Changing a minibinder against a transposase zinc-finger protein

The target was the transposase IS204/IS1001/IS1096/IS1165 zinc-finger domain-containing protein from Candidatus Competibacteraceae.

Target sequence: MTENEVFEMILGIKEIQVDRVDWQDQSLHIHCSSIFEETLCPHCLKKRQVVNQTYERSFRDLPIAGKEVYVHLNQRQFYCPDCDRYFNESFSFVDPKRTMTRRYERYVYECCKASTIQKISAQEVNAH

Starting binder sequence: MEELDEEIKELFKKIPKFMNSGGAEAAADLLGLLYKVFMKYKKLVKKAEEGGEIDEEEKKEVKEELKEVKEILKKLQEKAEEEQ

Folding the sequences together gives this model.
């Protein structure tokens, strides 16, 4: 079982593979690529494979071993000839235009919720 | 050895699921601990593949550390259920 396979299991993202993992002092960088050459056009639902351009993306994910975790992936923009439109591929793990994975957003939300509950309880004691 | 390999794989799949709950910090720490156990496991396998026999003391240590990881995970699962 390789390190790349371990991080593929940790990420649990079916449409990507892990190409390398870089360990730094305070951060961990997971470099990924898409495993599918084609995607569905969101308008006509036909498979498209003509890539117009790519965008380098970095997404903050859940911490591991006390390190900040970043997932690096190139997002592809495809051309749909039938619709004469460009569209960006979507990913299962992040909402459009976000820089945090959905699970990291939930993690932050849960940490804030727990802190708010504790703060409210302390205020109740003090107010009496 | 295949037995340990599957146990480690299953833990790497299960533990991240608890990082979306009130036990997220504990789950992240547990994932770090599991990664250290995995590194010991890799060294054990590499030595065996290089023509050495399996070091039974190292294998026993890996098994004991995995048992500890499983016990911590069980406590996280029980705590999550109580908060339901």
């Amino acid at each position: 079982m390789t390190e790349n396979e371990v991080f593929e299991m940790i990420l649990g993202i079916k449409e990507i593979q892990v190409d390398r993992v870089d360990w730094q002092d305070q951060s961990l960088h997971i470099h990924c690529s898409s495993i599918f050459e084609e995607t569905l056009c969101p308008h006509c639902l036909k498979k498209r494979q003509v890539v117009n351009q790519t965008y380098e993306r970095s997404f903050r994910d859940l911490p591991i071993a006390g390190k900040e975790v970043y997932v690096h992936l190139n997002q592809r923009q495809f051309y749909c000839p039938d619709c004469d439109r460009y569209f960006n591929e979507s990913f299962s793990f992040v909402d459009p235009k976000r820089t945090m994975t959905r699970r990291y957003e939930r993690y932050v939300y849960e940490c804030c919720k727990a802190s708010t509950i504790q703060k409210i309880s302390a205020q109740e004691v003090n107010a009496h | 050895m295949e037995e340990l390999d599957e146990e480690i794989k299953e833990l790497f799949k299960k533990i991240p699921k608890f990082m979306n709950s009130g036990g997220a910090e504990a789950a992240a720490d547990l994932l770090g601990l599991l990664y250290k156990v995995f590194m010991k496991y890799k060294k054990l396998v590499k030595k065996a593949e290089e023509g050495g026999e399996i070091d039974e003391e190292e294998k026993k240590e890996v098994k004991e550390e995995l048992k500890e990881v499983k016990e911590i995970l069980k406590k996280l699962q029980e705590k999550a259920e109580e908060e339901q």

All structures and binding effects described here were predicted by computation, and none was measured.

Step 1. K13->R + F38->L changed both binder helices: K13, on the first, lay against target M9, and F38, on the second, against target M1 and V6. If these changes were made, binding would probably suffer, so the starting design remained the running best. R13 kept its contact, but L38 reached only V6, while binder K42 gained a hydrogen bond to the M1 backbone. Losing the ring against M1 may have mattered, though neither change was tested alone.

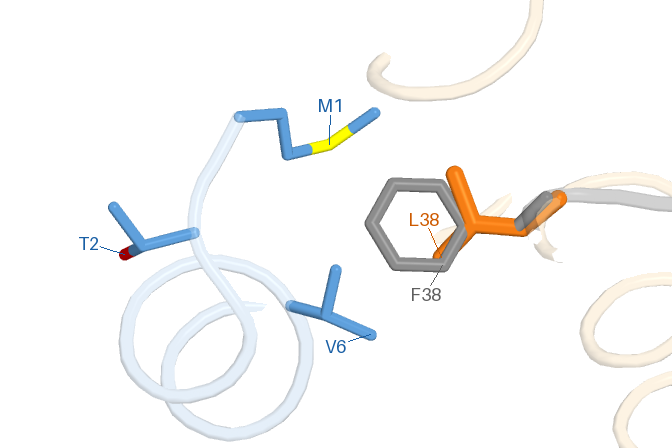
F38->L, with the old side chain in gray, the new one in orange and target M1, T2 and V6 in blue. Dashes in these pictures mark polar contacts in a single prediction; the description keeps to bonds found in a majority of the models.

Step 2. L31->W enlarged a second-helix leucine that touched target I64. In predicted binding, the running best had a large advantage. The tryptophan reached target F7 and I10 as well as I64, but other contacts shifted, and binder K13 left target M9. The bulky ring probably disturbed the fit around it, despite touching more of the target.

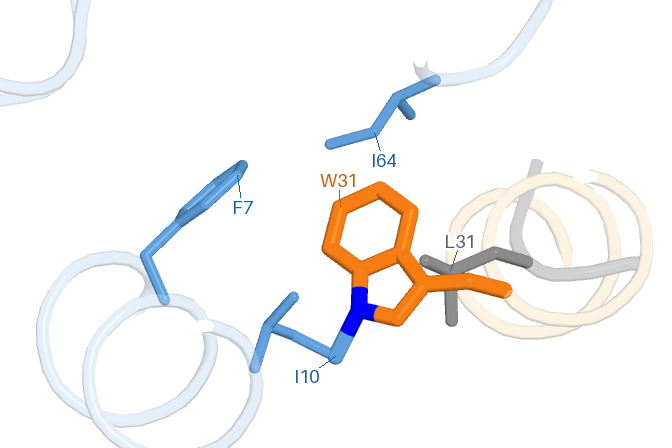
L31->W with target F7, I10 and I64.

Step 3. P16->Y + N20->D replaced first-helix residues that met target I10 and R106, respectively. The predicted effect on binding was strongly negative. Neither new side chain could be placed reliably, so contacts could not explain the result or show which change was responsible.

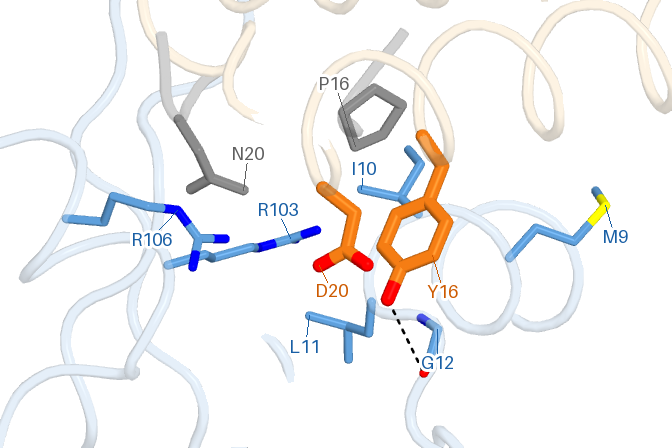
P16->Y + N20->D with target M9, I10, R103 and R106.

Step 4. K9->R exchanged one positive side chain for another where the first helix rested on target M1 and M9. With this change, the binder was expected to bind more tightly, and it became the running best. R9 kept both methionine contacts and added a salt bridge to target E5. Arginine's longer reach and broad charged tip likely let it engage the acid while its stem stayed against the methionines.

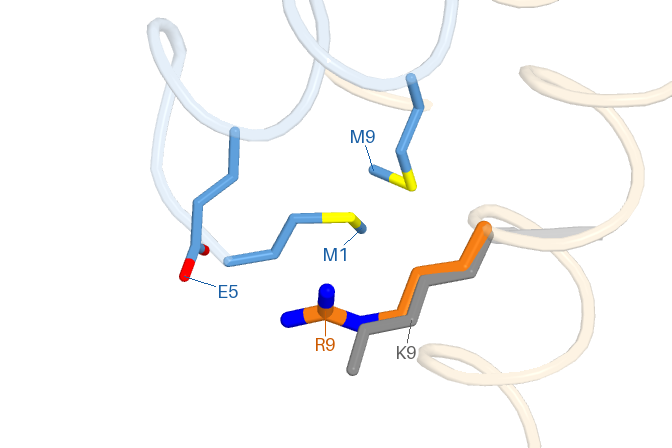
K9->R with target M1, E5 and M9.

Step 5. K13->S + F38->Y shortened the lysine lying on target M9 and added a hydroxyl to the ring against target M1 and V6. Binding would probably be badly compromised by the pair, which was dropped. Y38 kept the ring's contacts and hydrogen-bonded to the backbone of target M1 and E3, whereas S13 hardly reached M9. That suggested the loss of lysine's long carbon stem as the cost, without isolating it.

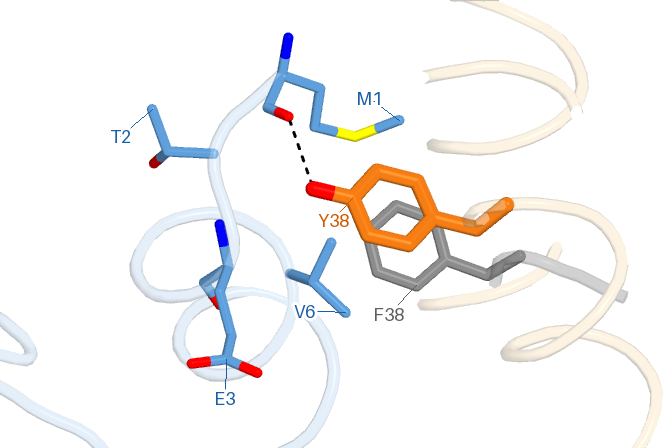
F38->Y with target M1, T2, E3 and V6.

Step 6. R9->V + P16->V put valines on the first helix, replacing the arginine that engaged target M1, E5 and M9 and the proline beside target I10. Predicted binding was roughly tied with the running best, which stayed in place. V9 retained only M1, and V16 still met I10. Elsewhere, binder N20 gained a hydrogen bond to target R103, and binder A28 a backbone hydrogen bond to target A65, perhaps offsetting the lost salt bridge.

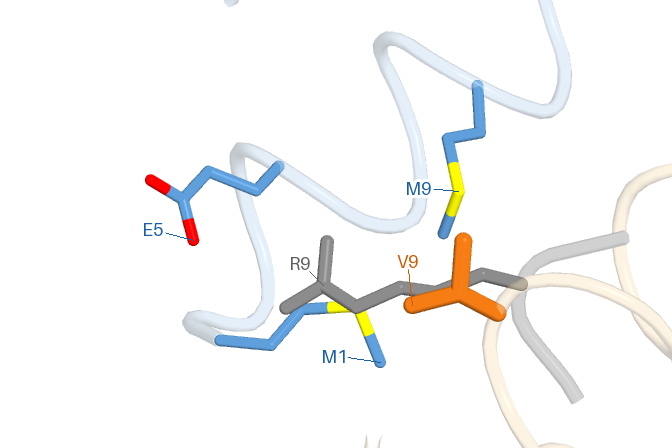
R9->V with target M1, E5 and M9.

Step 7. F12->L removed a first-helix ring that sat against target V6 and I10. The computed effect on binding was sharply negative. Leucine touched both residues and target M9 too, but the salt bridge from binder R9 to target E5 disappeared. Phenylalanine's broad, flat face may have filled this hydrophobic patch in a way that also kept its neighbors in position.

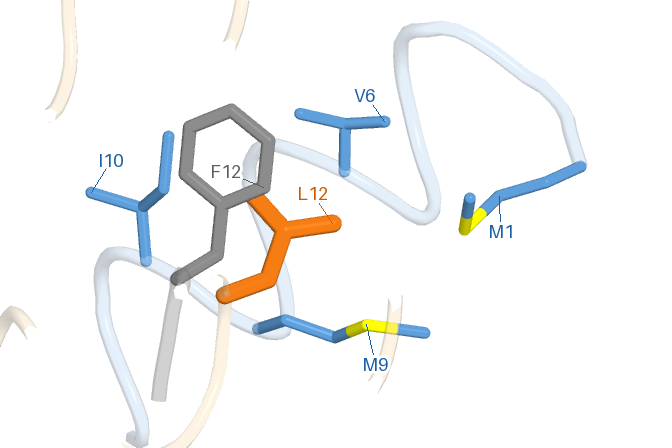
F12->L with target M1, V6, M9 and I10.

Step 8. A28->G + Y35->E altered the second helix, where A28 grazed target P63 and Y107, and Y35 hydrogen-bonded to target E3 while nestling against V6, F7 and W23. The variant was expected to bind less tightly. G28 gained a backbone hydrogen bond to target A65, but E35 kept only W23 and brought a negative charge close to E3. Binder R9 also lost its salt bridge. Repulsion and lost hydrophobic contact were plausible causes, though glycine can also destabilize a helix.

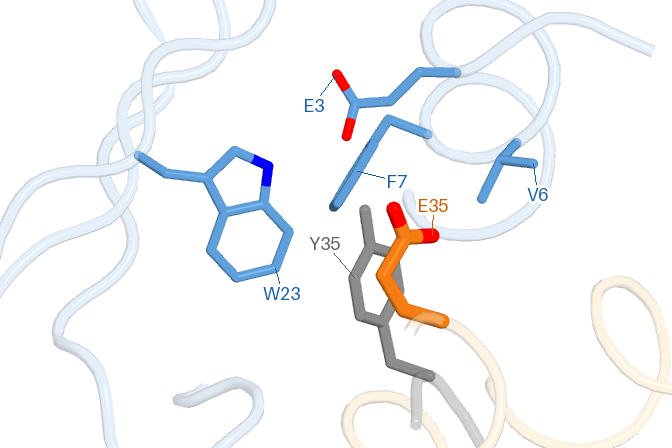
Y35->E with target E3, V6, F7 and W23.

Step 9. R9->K + M19->L reverted the arginine paired with target E5 and replaced a first-helix methionine that spanned target L62, P63 and Y107. Making both changes would probably weaken binding greatly. K9 lacked the salt bridge, and L19 reached only L62. Step 4 had already favored arginine over lysine, and the shorter, branched leucine may have added a penalty of its own.

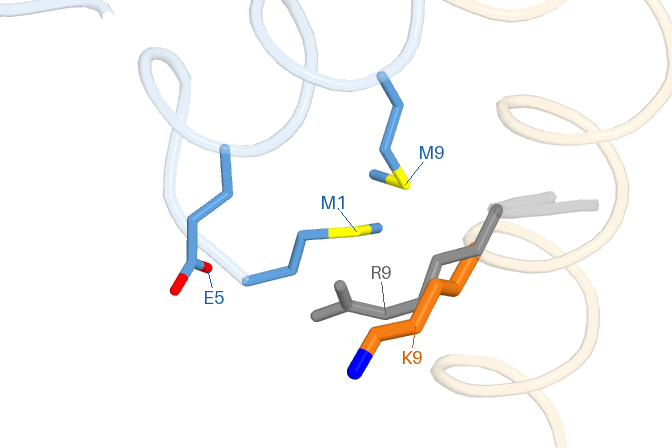
R9->K with target M1, E5 and M9.

Step 10. A24->M lengthened a small second-helix residue facing target Y107. The predicted binding advantage went to the running best. Methionine still touched Y107 and found no new partner, so the flexible chain may have been confined with little gained in return.

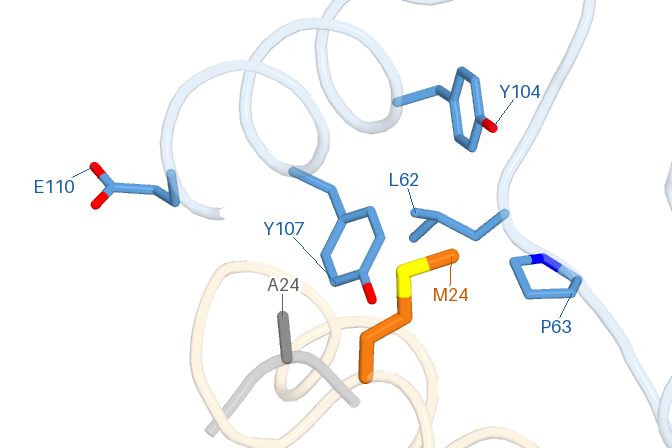
A24->M with target L62, P63, Y107 and E110.

Step 11. A24->L put a branched side chain in place of the same alanine beside target Y107. The modelled effect on binding was negative. Leucine kept Y107 and even added target L62. With two larger hydrophobic residues both faring worse, the simplest inference was that this spot suited a small side chain.

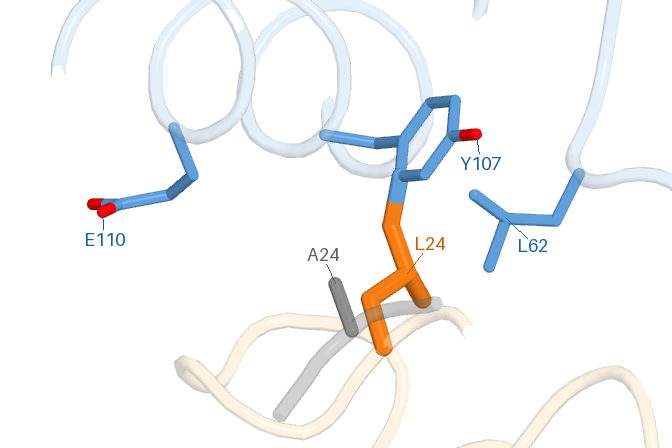
A24->L with target L62, Y107 and E110.

Step 12. E25->Q removed the charge from a second-helix residue that only brushed target Y107 and C111. The binder was expected to bind about as tightly as before, and the change was not kept. Q25 formed a hydrogen bond to Y107. Such bonds often earn little when water can satisfy the same groups, which may have been the case here.

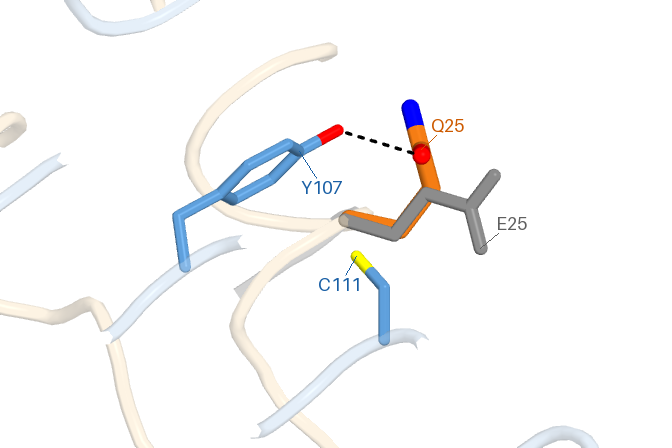
E25->Q with target Y107 and C111.

Step 13. F12->Y + Y35->L changed two binder aromatics, the first against target V6 and I10, the second against target E3, V6, F7 and W23. Together they would probably impair binding severely. Y12 added target M9, but L35 lost V6 and the hydrogen bond to E3. Binder R9 also lost its salt bridge, and binder K13 its contact with M9. Either a hydroxyl in a hydrophobic patch or the missing ring at 35 could have been responsible.

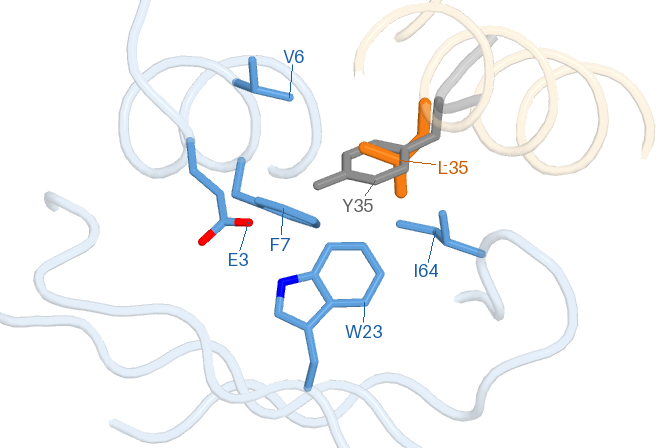
Y35->L with target E3, V6, F7 and W23.

Step 14. M19->W + Y41->V replaced the methionine across target L62, P63 and Y107 and a second-helix tyrosine that skimmed target M1. The running best came out far ahead in predicted binding. W19 kept L62 but traded P63 and Y107 for target R103, while V41 made no consistent contact. A rigid ring may have followed this surface less well than methionine did, although the valine could share the blame.

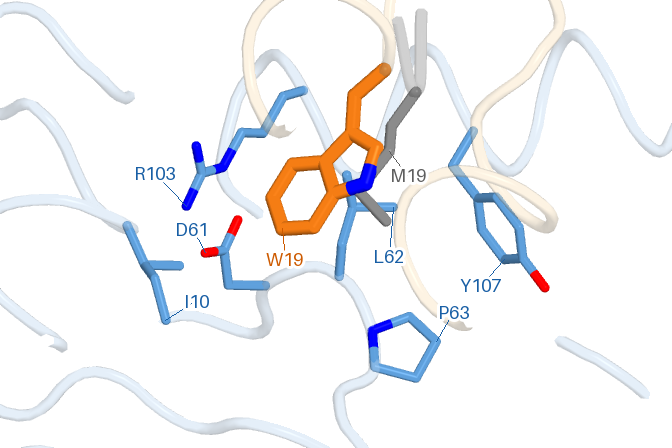
M19->W with target L62, P63, R103 and Y107.

Step 15. D5->M + F38->M replaced a first-helix aspartate that scarcely reached target M1 and the ring against target M1 and V6. The predicted effect on binding was about neutral, and neither change was carried forward. M38 held only V6, while binder M5 and F12 picked up M1. These gains, with others farther along the interface, may have balanced losses that included binder R9's salt bridge.

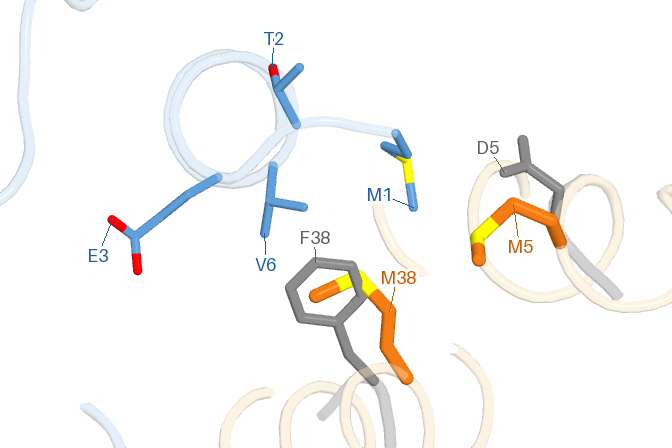
D5->M + F38->M with target M1, T2, E3 and V6.

Step 16. N20->Q + Y35->F lengthened the amide beside target R106 and removed the hydroxyl from the tyrosine bonded to target E3. With both, the binder was expected to hold on less tightly. Q20 moved to target R103. F35 kept the hydrophobic contacts and added target I10 and I64, but could not make the hydrogen bond. That bond may have been worth more than the extra contacts, though the glutamine's share was unknown.

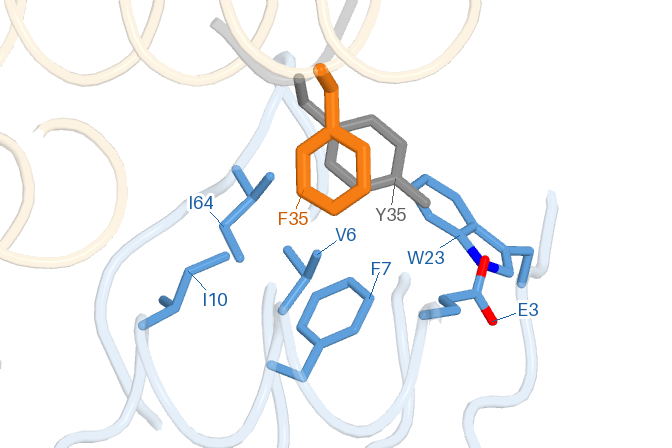
Y35->F with target E3, V6, F7, I10, W23 and I64.

Step 17. Y41->F took the hydroxyl off the tyrosine in glancing contact with target M1. If this change were made, binding would probably weaken. F41 had no lasting contact with the target. The hydroxyl may have helped at the edge of the site, but so faint a contact did not explain the result well.

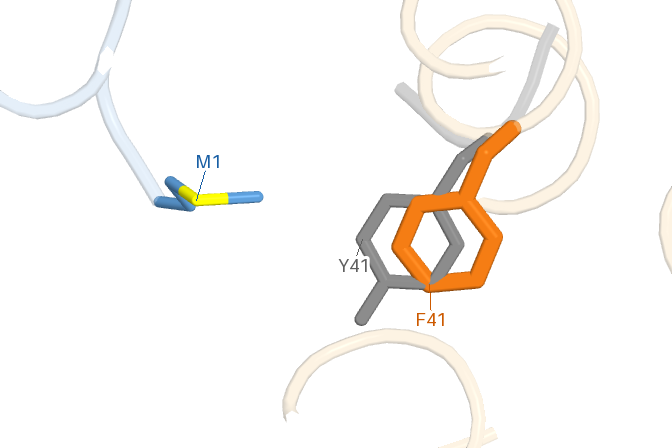
Y41->F with target M1.

Step 18. N20->A + F38->Y trimmed the asparagine beside target R106 and added a hydroxyl to the ring against target M1 and V6. Predicted binding favored the variant, which became the running best. A20 touched target R103, and Y38 kept the ring's contacts while hydrogen-bonding to the backbone of target M1 and E3. Those bonds plausibly helped, as might alanine's preference for helices. The same tyrosine had appeared in step 5, which made K13->S the likelier cause of that loss.

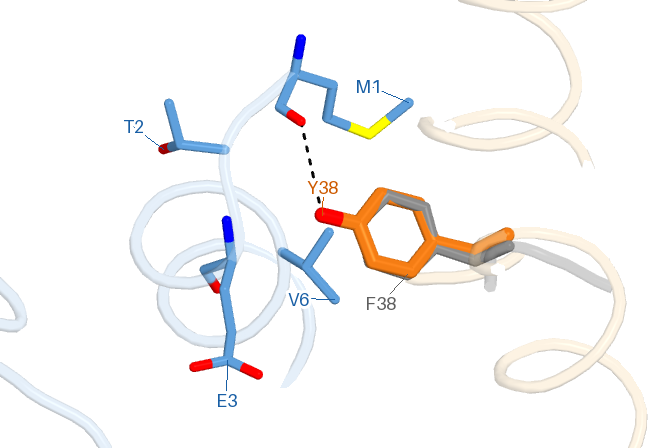
F38->Y with target M1, T2, E3 and V6.

Step 19. A20->E + G22->P changed the alanine against target R103 and a binder loop glycine that lightly touched target E110. The predicted effect on binding was positive, and both changes were kept. E20 lay along target R103 and R106 and formed a salt bridge with R106, while P22 rested against E110. Binder A24 also regained a contact with target Y107 that it had lost in step 18. Charge pairing and a stiffer loop could each have contributed.

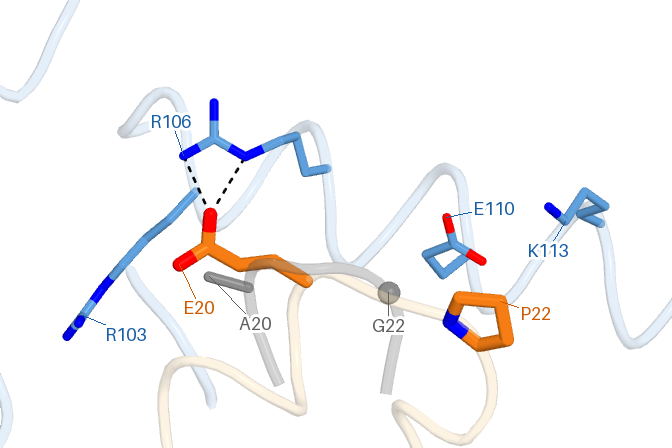
A20->E + G22->P with target R103, R106, E110 and K113.

The overall best design carried K9->R + N20->E + G22->P + F38->Y. It was predicted to bind far better than the start, and its interface was modelled with confidence.

Final binder sequence: MEELDEEIRELFKKIPKFMESPGAEAAADLLGLLYKVYMKYKKLVKKAEEGGEIDEEEKKEVKEELKEVKEILKKLQEKAEEEQ

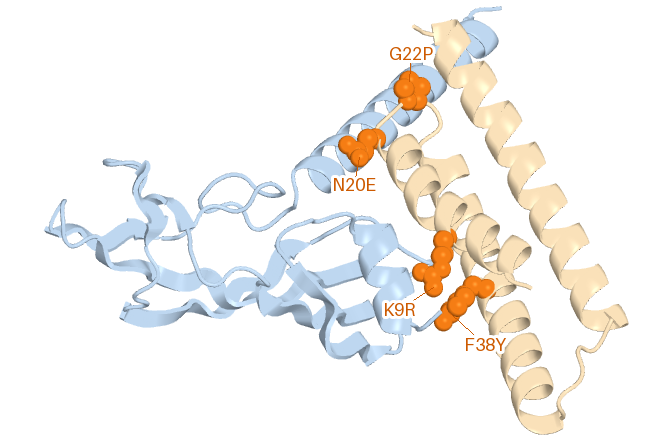
The final complex, with the target in pale blue, the binder in pale orange and side chains that differ from the start as orange spheres.

The predictions favored a binder that covered the target's hydrophobic M1, V6, F7, I10 and W23 with aromatic rings: phenylalanine at binder position 12 and tyrosines at 35 and 38, whose hydroxyls could also hydrogen-bond to target E3 and the nearby backbone. Long side chains seemed to suit the adjoining surfaces, with binder K13 over target M9 and binder M19 across target L62, P63 and Y107. Binder position 41 did better with tyrosine than with phenylalanine.

Around that core, the predictions favored complementary charges, with binder R9 facing target E5 and binder E20 facing target R106, along with a loop proline at 22. Of the changes kept, only the arginine was tested alone. The preferences at binder positions 13, 19 and 35 also rested on paired changes.

The predictions argued against enlarging binder A24, putting tryptophan at 31 or shrinking F12 to leucine and, less directly, against shortening K13 or placing an acid beside target E3. Several of those variants gained contacts and still fared worse, so a side chain's fit appeared to matter more than how much of the target it touched.